The surface this binder covers on a bacterial DUF985 domain-containing protein has two main parts: a proline-containing loop with the helix before it, and a short strand whose nonpolar side chains lie among acidic ones. The binder is an 83-residue helical minibinder. All structures and binding effects here are computed, not measured.

Target sequence: MRPSQQDIVELLGLRPHPTCGMVCESYRSSLQLAGDALPPAYNGSRPLGNVLTFMVTPTARVHLHRLRSDQMYHHYLGDPLEVLLLDADGRSEVRALGNDLVAGQRPHLLLPGGTFHAARVAGGGEYALLATSVWLRAEPEDVELGDPEELAARYPSARQLIAEFSR

Starting binder: FELTEEQEEELQEFHDELTEIAESLGEVNESEQKEIDKFKDDFREAMELYYENPNDNDYTLEDSQENYREFFVANIKRKMRKR

Computed backbone of the complex, before any changes:
């Protein structure tokens, strides 16, 4: 018997986030990497990493965006999550996160820094509960929101998918 | 789910604040206005989620607004720099 959407929000203290559905920061590294040890684009120091626990629902979706940092999604509970990826080579794909390995779902997904992505619960699903591990922890300036029209022009074969994931 | 009239007023106050912030950063062109409008729509969604999914009081709508404001500033600045 799995918990309800509201149970999860209450038990984990989830809250709305600009890009990632309902979220809480469940871990932040106490190690601080100095800015002169980092690629210049970070323009300052960063914690080594963090983990956000987050929930995606039909009304709380992951909006198109990319991070400067690498991140890994980990699927924990609920229905499958579909993730649209727009890679540096101009390719697009949709990956399914979940526990049905025979159906091709996987529990982890690497989102390399610079990769635009969006996510939604697979059709008919109620929620997906995940975490994302991020190296280095992103500040707001490390997060770029995607413009669906601009990205559709850059990824013409994914125009329909971009529209569907941006609704 | 629908916001109450009081919640709609609260939302409008935040929408006005985002406009003021953007104008304080520089003259807003058409592309930047589109981004501002998207952030306003996105925060409506966030506010609806906040009120639809009540939880313990350790995190408030004001905390959400501050987080959104930080992302908003970063993104509008990026867009203005790309001119």
């Amino acid at each position: 018997m799995r918990p309800s959407q509201q149970d999860i929000v209450e038990l984990l203290g989830l809250r709305p986030h600009p890009t990632c559905g309902m979220v809480c920061e469940s871990y932040r590294s106490s190690l601080q990497l100095a800015g002169d040890a980092l690629p210049p684009a970070y323009n300052g120091s960063r914690p080594l990493g963090n983990v956000l626990t987050f929930m995606v629902t039909p009304t709380a979706r992951v909006h198109l965006h990319r991070l400067r940092s690498d991140q890994m999604y980990h699927h924990y509970l609920g229905d499958p999550l579909e993730v649209l990826l727009l890679d540096a080579d101009g390719r697009s794909e949709v990956r399914a996160l979940g526990n049905d390995l025979v159906a091709g779902q996987r529990p982890h997904l690497l989102l390399p820094g610079g990769t635009f992505h969006a996510a939604r619960v697979a059709g008919g699903g109620e929620y997906a509960l995940l975490a994302t591990s991020v190296w280095l922890r992103a500040e707001p300036e490390d997060v770029e929101l995607g413009d669906p029209e601009e990205l559709a022009a850059r990824y013409p074969s994914a125009r329909q998918l971009i529209a569907e994931f941006s609704r | 789910f629908e916001l109450t009239e009081e919640q709609e007023e609260e939302l409008q106050e935040f929408h006005d604040e985002l406009t003021e912030i953007a104008e304080s950063l520089g003259e807003v062109n058409e592309s930047e206005q589109k981004e501002i409008d998207k952030f306003k729509d996105d925060f409506r969604e966030a506010m609806e989620l906040y009120y639809e999914n009540p939880n313990d009081n350790d995190y408030t709508l004001e905390d959400s607004q501050e987080n959104y404001r930080e992302f908003f500033v970063a993104n509008i600045k990026r867009k203005m720099r790309k001119r």

Each variant is made from, and compared with, the best design so far, called the reference.

Binder Y68, in helix 3, rests against target loop residues H17 and P18. What does Y68Q do?

Result: The variant scores far below the reference and cannot be placed confidently on the target. Flexible, polar glutamine is probably a poor replacement for a ring lying against this loop.

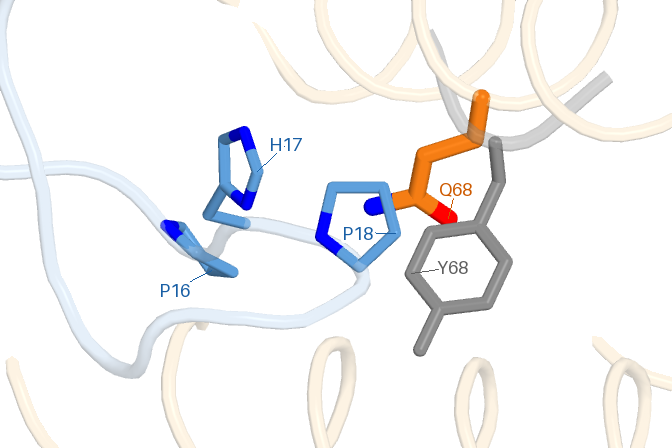
Y68Q beside target P16, H17 and P18, with the old side chain gray, the new one orange and target residues blue. Here and below, any dashes link polar atoms that lie close in one sampled model; the discussion ignores those that don't recur across predictions.

Binder L49, in helix 2, contacts target M22. Binder R78, in helix 3, hydrogen-bonds to the backbone of target E141 and V143 and lies against E144, near the target's positively charged R68. How do L49S and R78N fare together?

Result: The calculation strongly disfavors them. S49 only grazes target P16, and N78 only grazes V143. Both seem too short to maintain the old contacts, though their separate costs are unknown.

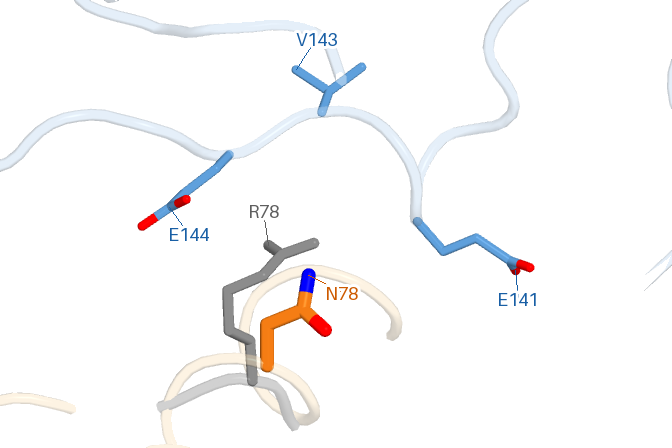
R78N with target E141, V143 and E144.

Binder Y50, in helix 2, brushes target P16, while binder F71, in helix 3, spans target H17, P18, P140 and V143. What follows from Y50W and F71W?

Result: This variant is less likely to bind, by the model. W50 lies against target R15 and P16, and W71 adds T19, but binder E70 loses target P140. The larger rings may shift how the helices sit, so added contact need not mean a better fit.

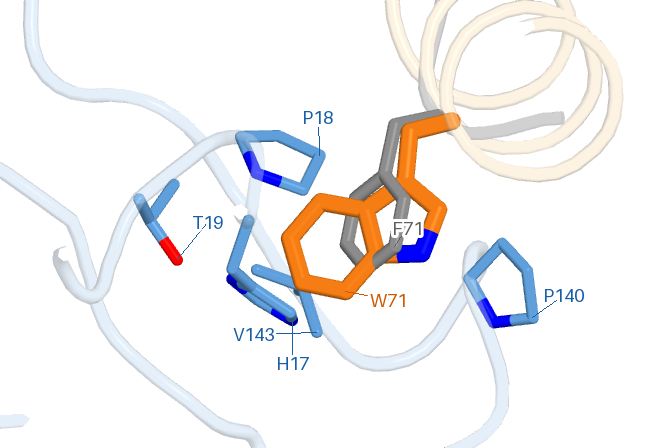
F71W among target H17, P18, T19, P140 and V143.

What if R78K alone replaces the binder arginine that meets target E141, V143 and E144?

Result: The substitution is computed to be unfavorable. Lysine preserves the charge and the backbone hydrogen bonds but loses the packing against target E144. Arginine's broad, flat end group may therefore contribute shape as well as hydrogen bonding.

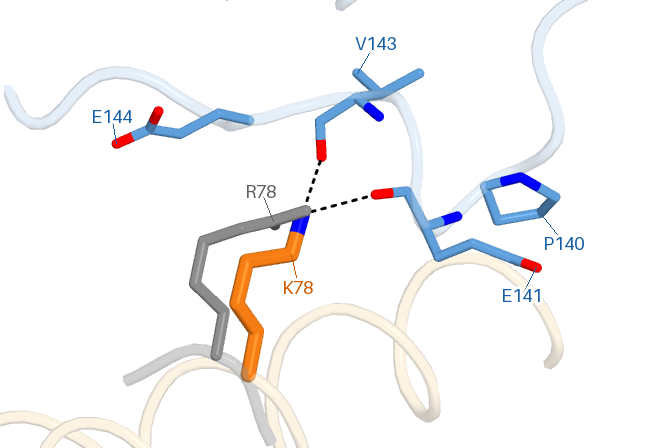
R78K with target P140, E141, V143 and E144.

Binder F39, in helix 2, leans on L145 of the target strand. How does F39L compare?

Result: It scores below the reference. Leucine still reaches L145, but binder F71 gains target T19 and L145 while losing P140. The larger phenylalanine may help hold neighboring side chains in place.

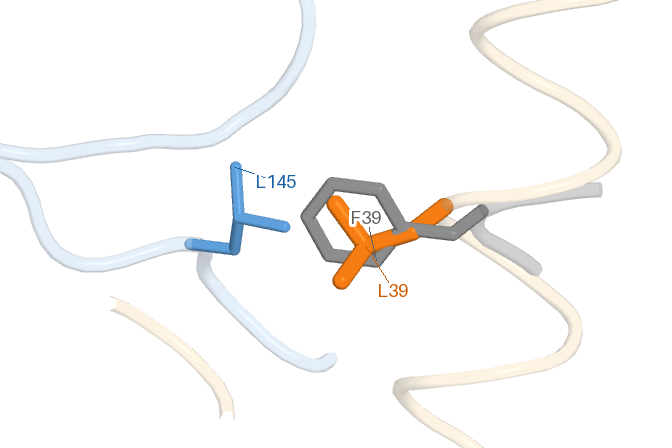
F39L beside target L145.

Binder K34, in helix 2, scarcely reaches target E149, whereas binder F71 contacts target H17, P18, P140 and V143. What comes of K34Y with F71T?

Result: The pair is predicted to be severely damaging, and no reliable binding arrangement emerges. Small, polar threonine plausibly leaves a gap between the target's loop and strand, although K34Y may share the blame.

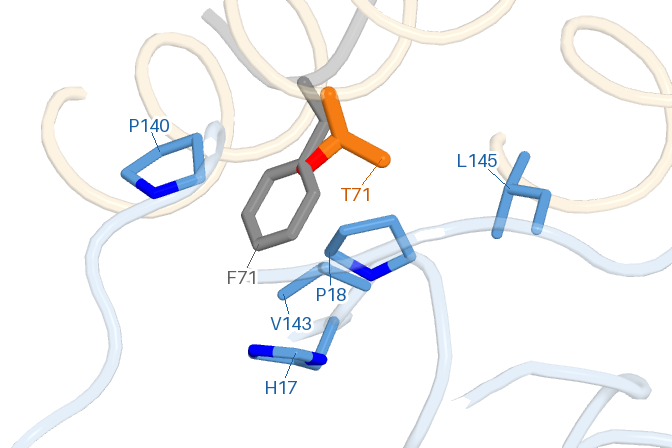
F71T with target H17, P18, P140, V143 and L145.

N55, in a binder loop, lightly touches target V9, E10 and L14, and binder E70, in helix 3, rests on target P140. Do N55L and E70D change the prediction?

Result: They are predicted to be tolerated, scoring about level with the reference, and are not kept. L55 settles against target V9, E10 and G13, while D70 retains P140. These positions appear to allow some variation, unless opposing effects cancel.

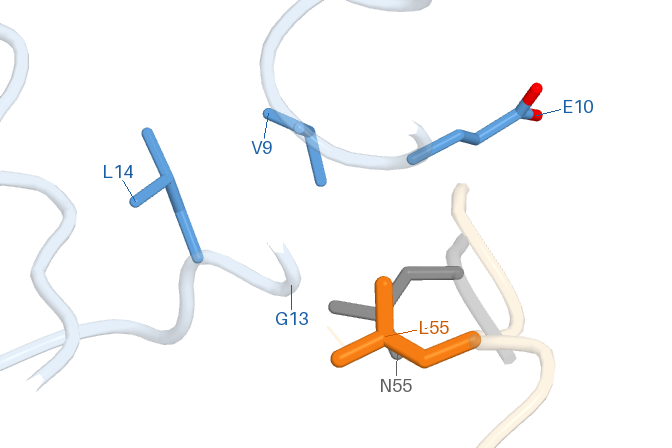
N55L near target V9, E10, G13 and L14.

Binder A46, in helix 2, sits against target P16, and the backbone of binder loop residue P54 hydrogen-bonds to target Q6. What happens with A46Y and P54S?

Result: The combination is disfavored by the calculation. Y46 reaches target H17 as well as P16, but S54 makes no lasting contact. Proline's rigidity may have positioned the loop for its hydrogen bond, or tyrosine may be too bulky here.

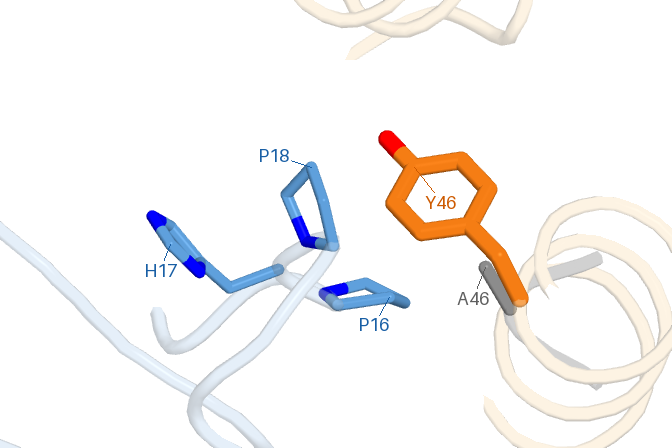
A46Y beside target P16, H17 and P18.

Binder E52, in helix 2, skims target Q6, and binder Y68 covers target H17 and P18. Where do E52Q and Y68V leave the design?

Result: It scores below the reference, which is still the starting binder. Q52 has no stable target partner, and V68 keeps P18 but loses H17. Valine probably covers too little of the loop, though its effect is not isolated.

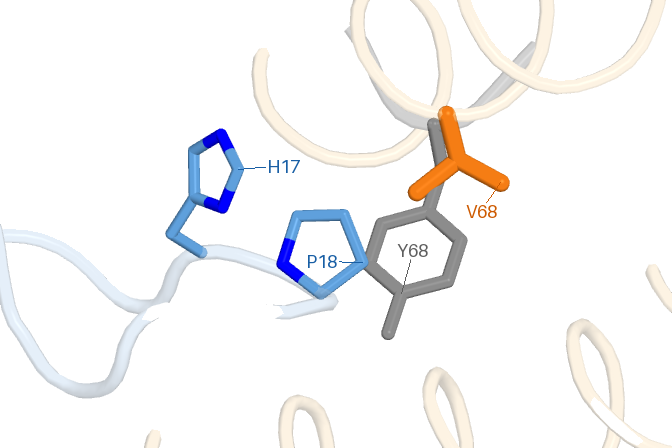
Y68V with target H17 and P18.

What does F71L alone do to the binder, replacing the ring that contacts target H17, P18, P140 and V143?

Result: The calculation favors it, and this variant becomes the reference. L71 fits against target P18, V143 and L145. Nearby, binder D63 gains contact with target R15, binder N67 meets target H17, and binder S64 hydrogen-bonds to the backbone of target P16. A smaller but still hydrophobic side chain may let helix 3 settle against the target loop.

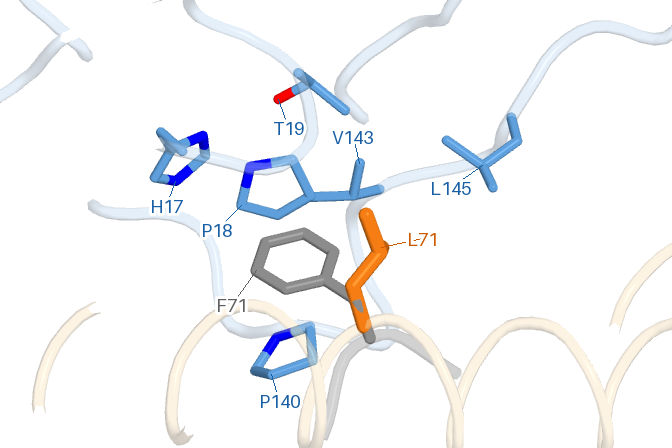
F71L among target H17, P18, T19, P140, V143 and L145.

Binder loop residue D58 has no consistent target contact, while binder N67, in helix 3, now lies against target H17 and P18. What is the effect of D58L and N67R?

Result: By the model, the variant is far less likely to bind, and its placement is uncertain. Arginine could be repelled by nearby target R15, or losing aspartate could unsettle the binder loop, but there are no dependable contacts to decide between these ideas.

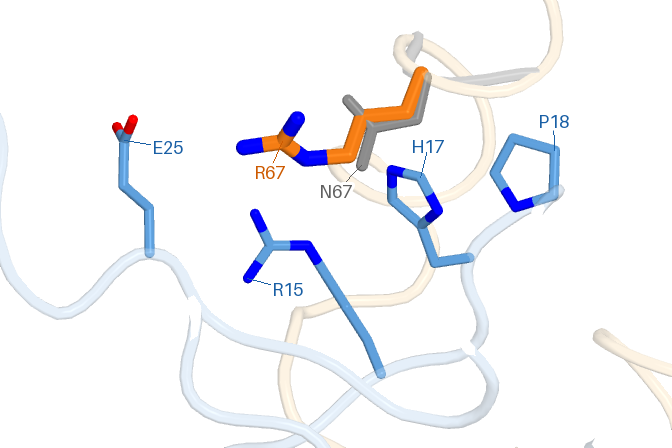
N67R, laid onto the earlier design's pose, with target R15, H17, P18 and E25.

Binder F39 in helix 2 and N75 in helix 3 both touch target L145. How does the design respond to F39L with N75Y?

Result: These substitutions are computed to be highly unfavorable, leaving no trustworthy model of the complex. F39L already carries a cost in the starting binder, and a bulky tyrosine may add crowding against the target strand.

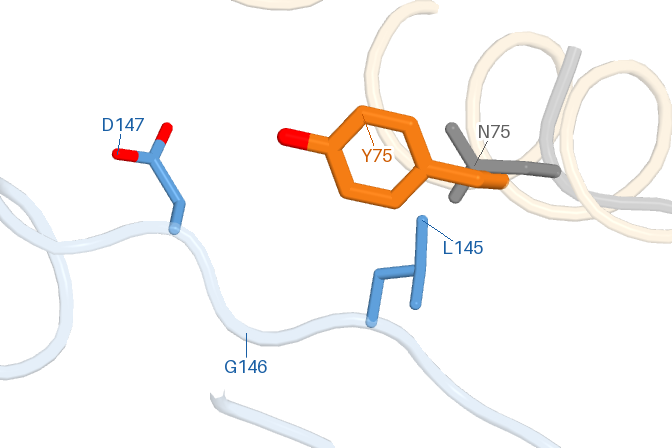
N75Y beside target L145, G146 and D147.

Binder neighbors N67 and Y68 both contact target H17 and P18. What do N67E and Y68F bring?

Result: The variant scores above the reference and replaces it, so both substitutions join F71L. E67 forms a salt bridge with target R15, and F68 stays on P18. Binder E45 gains a hydrogen bond to target H63, while binder A46, D63 and S64 lose contacts with the target loop. Pairing opposite charges while keeping an aromatic ring is a plausible explanation, but neither substitution can be credited alone.

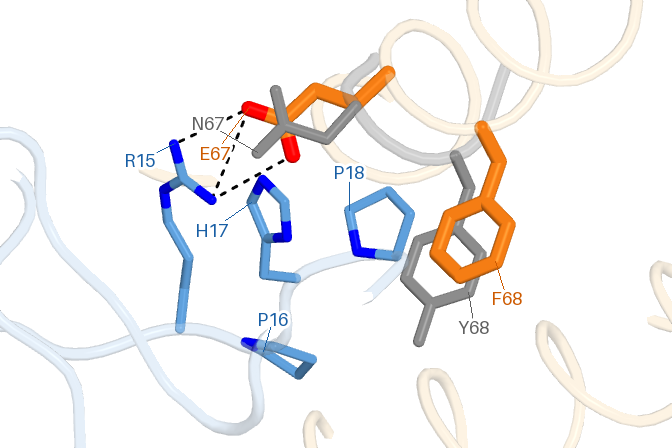
N67E and Y68F with target R15, P16, H17 and P18.

In binder helix 2, D42 has only a glancing contact with target H63, and Y50 now rests on target P16. What difference do D42G and Y50K make?

Result: The variant scores about the same as the reference, which is retained. G42 has no steady partner, K50 still meets target P16, and binder K38 gains contacts with target L145 and G146. Lysine's hydrocarbon stem may stand in for the ring against proline.

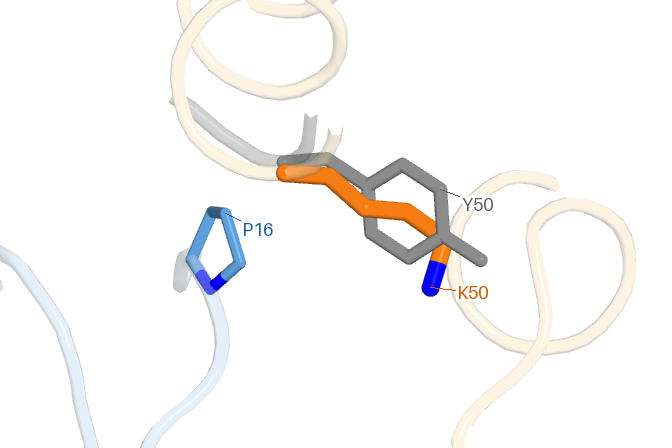
Y50K beside target P16.

Binder K38, in helix 2, just brushes target H63, and binder loop residue N53 contacts target V9 and M22. How do K38R and N53F fare?

Result: Together they are predicted to be advantageous, and both are kept. R38 forms a salt bridge with target D147 and lies against P148, while F53 covers Q5, Q6 and V9 on the target helix. The gain could come from the charge pair, the ring's broad contact, or both.

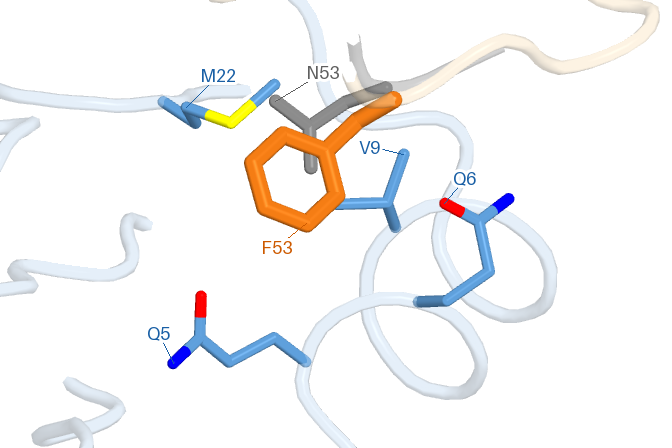
N53F with target Q5, Q6, V9 and M22.

The best design overall carries K38R, N53F, N67E, Y68F and F71L. It scores far above the starting binder, and its interface is predicted with confidence.

Final binder: FELTEEQEEELQEFHDELTEIAESLGEVNESEQKEIDRFKDDFREAMELYYEFPNDNDYTLEDSQEEFRELFVANIKRKMRKR

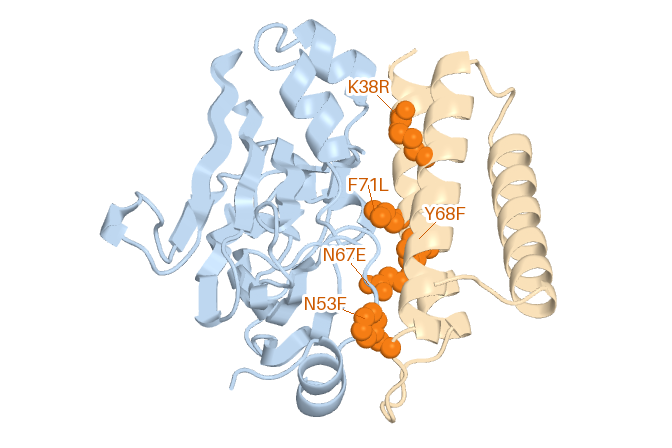
The whole final complex, with the target pale blue, the binder pale orange and side chains that differ from the start shown as orange spheres.

The predictions favor a binder with a nonpolar center of well-matched sizes: leucine at 71 between target P18 and V143, an aromatic ring at 68 against target H17 and P18, and phenylalanine at 39 on target L145. Along the target strand they favor arginine at binder position 78, which combines backbone hydrogen bonds with packing.

Other preferences rest on paired substitutions and are less certain. Binder E67 and R38 complement the charges of target R15 and D147, and binder F53 covers the target helix. Binder L49 supplies hydrophobic contact with target M22, while binder P54 and the compact N75 hydrogen-bond to target Q6 and the strand backbone, respectively. Binder positions 42, 50, 55 and 70 appear more permissive.

The calculations argue against removing the binder's ring at 39 or 68, or shortening its side chain at 78. They also disfavor variants carrying tryptophan or threonine at 71, arginine at 67, or tyrosine at 46 or 75, though each of these comes with a second substitution. On this surface, the predictions reward matching size and charge more than simply adding contact.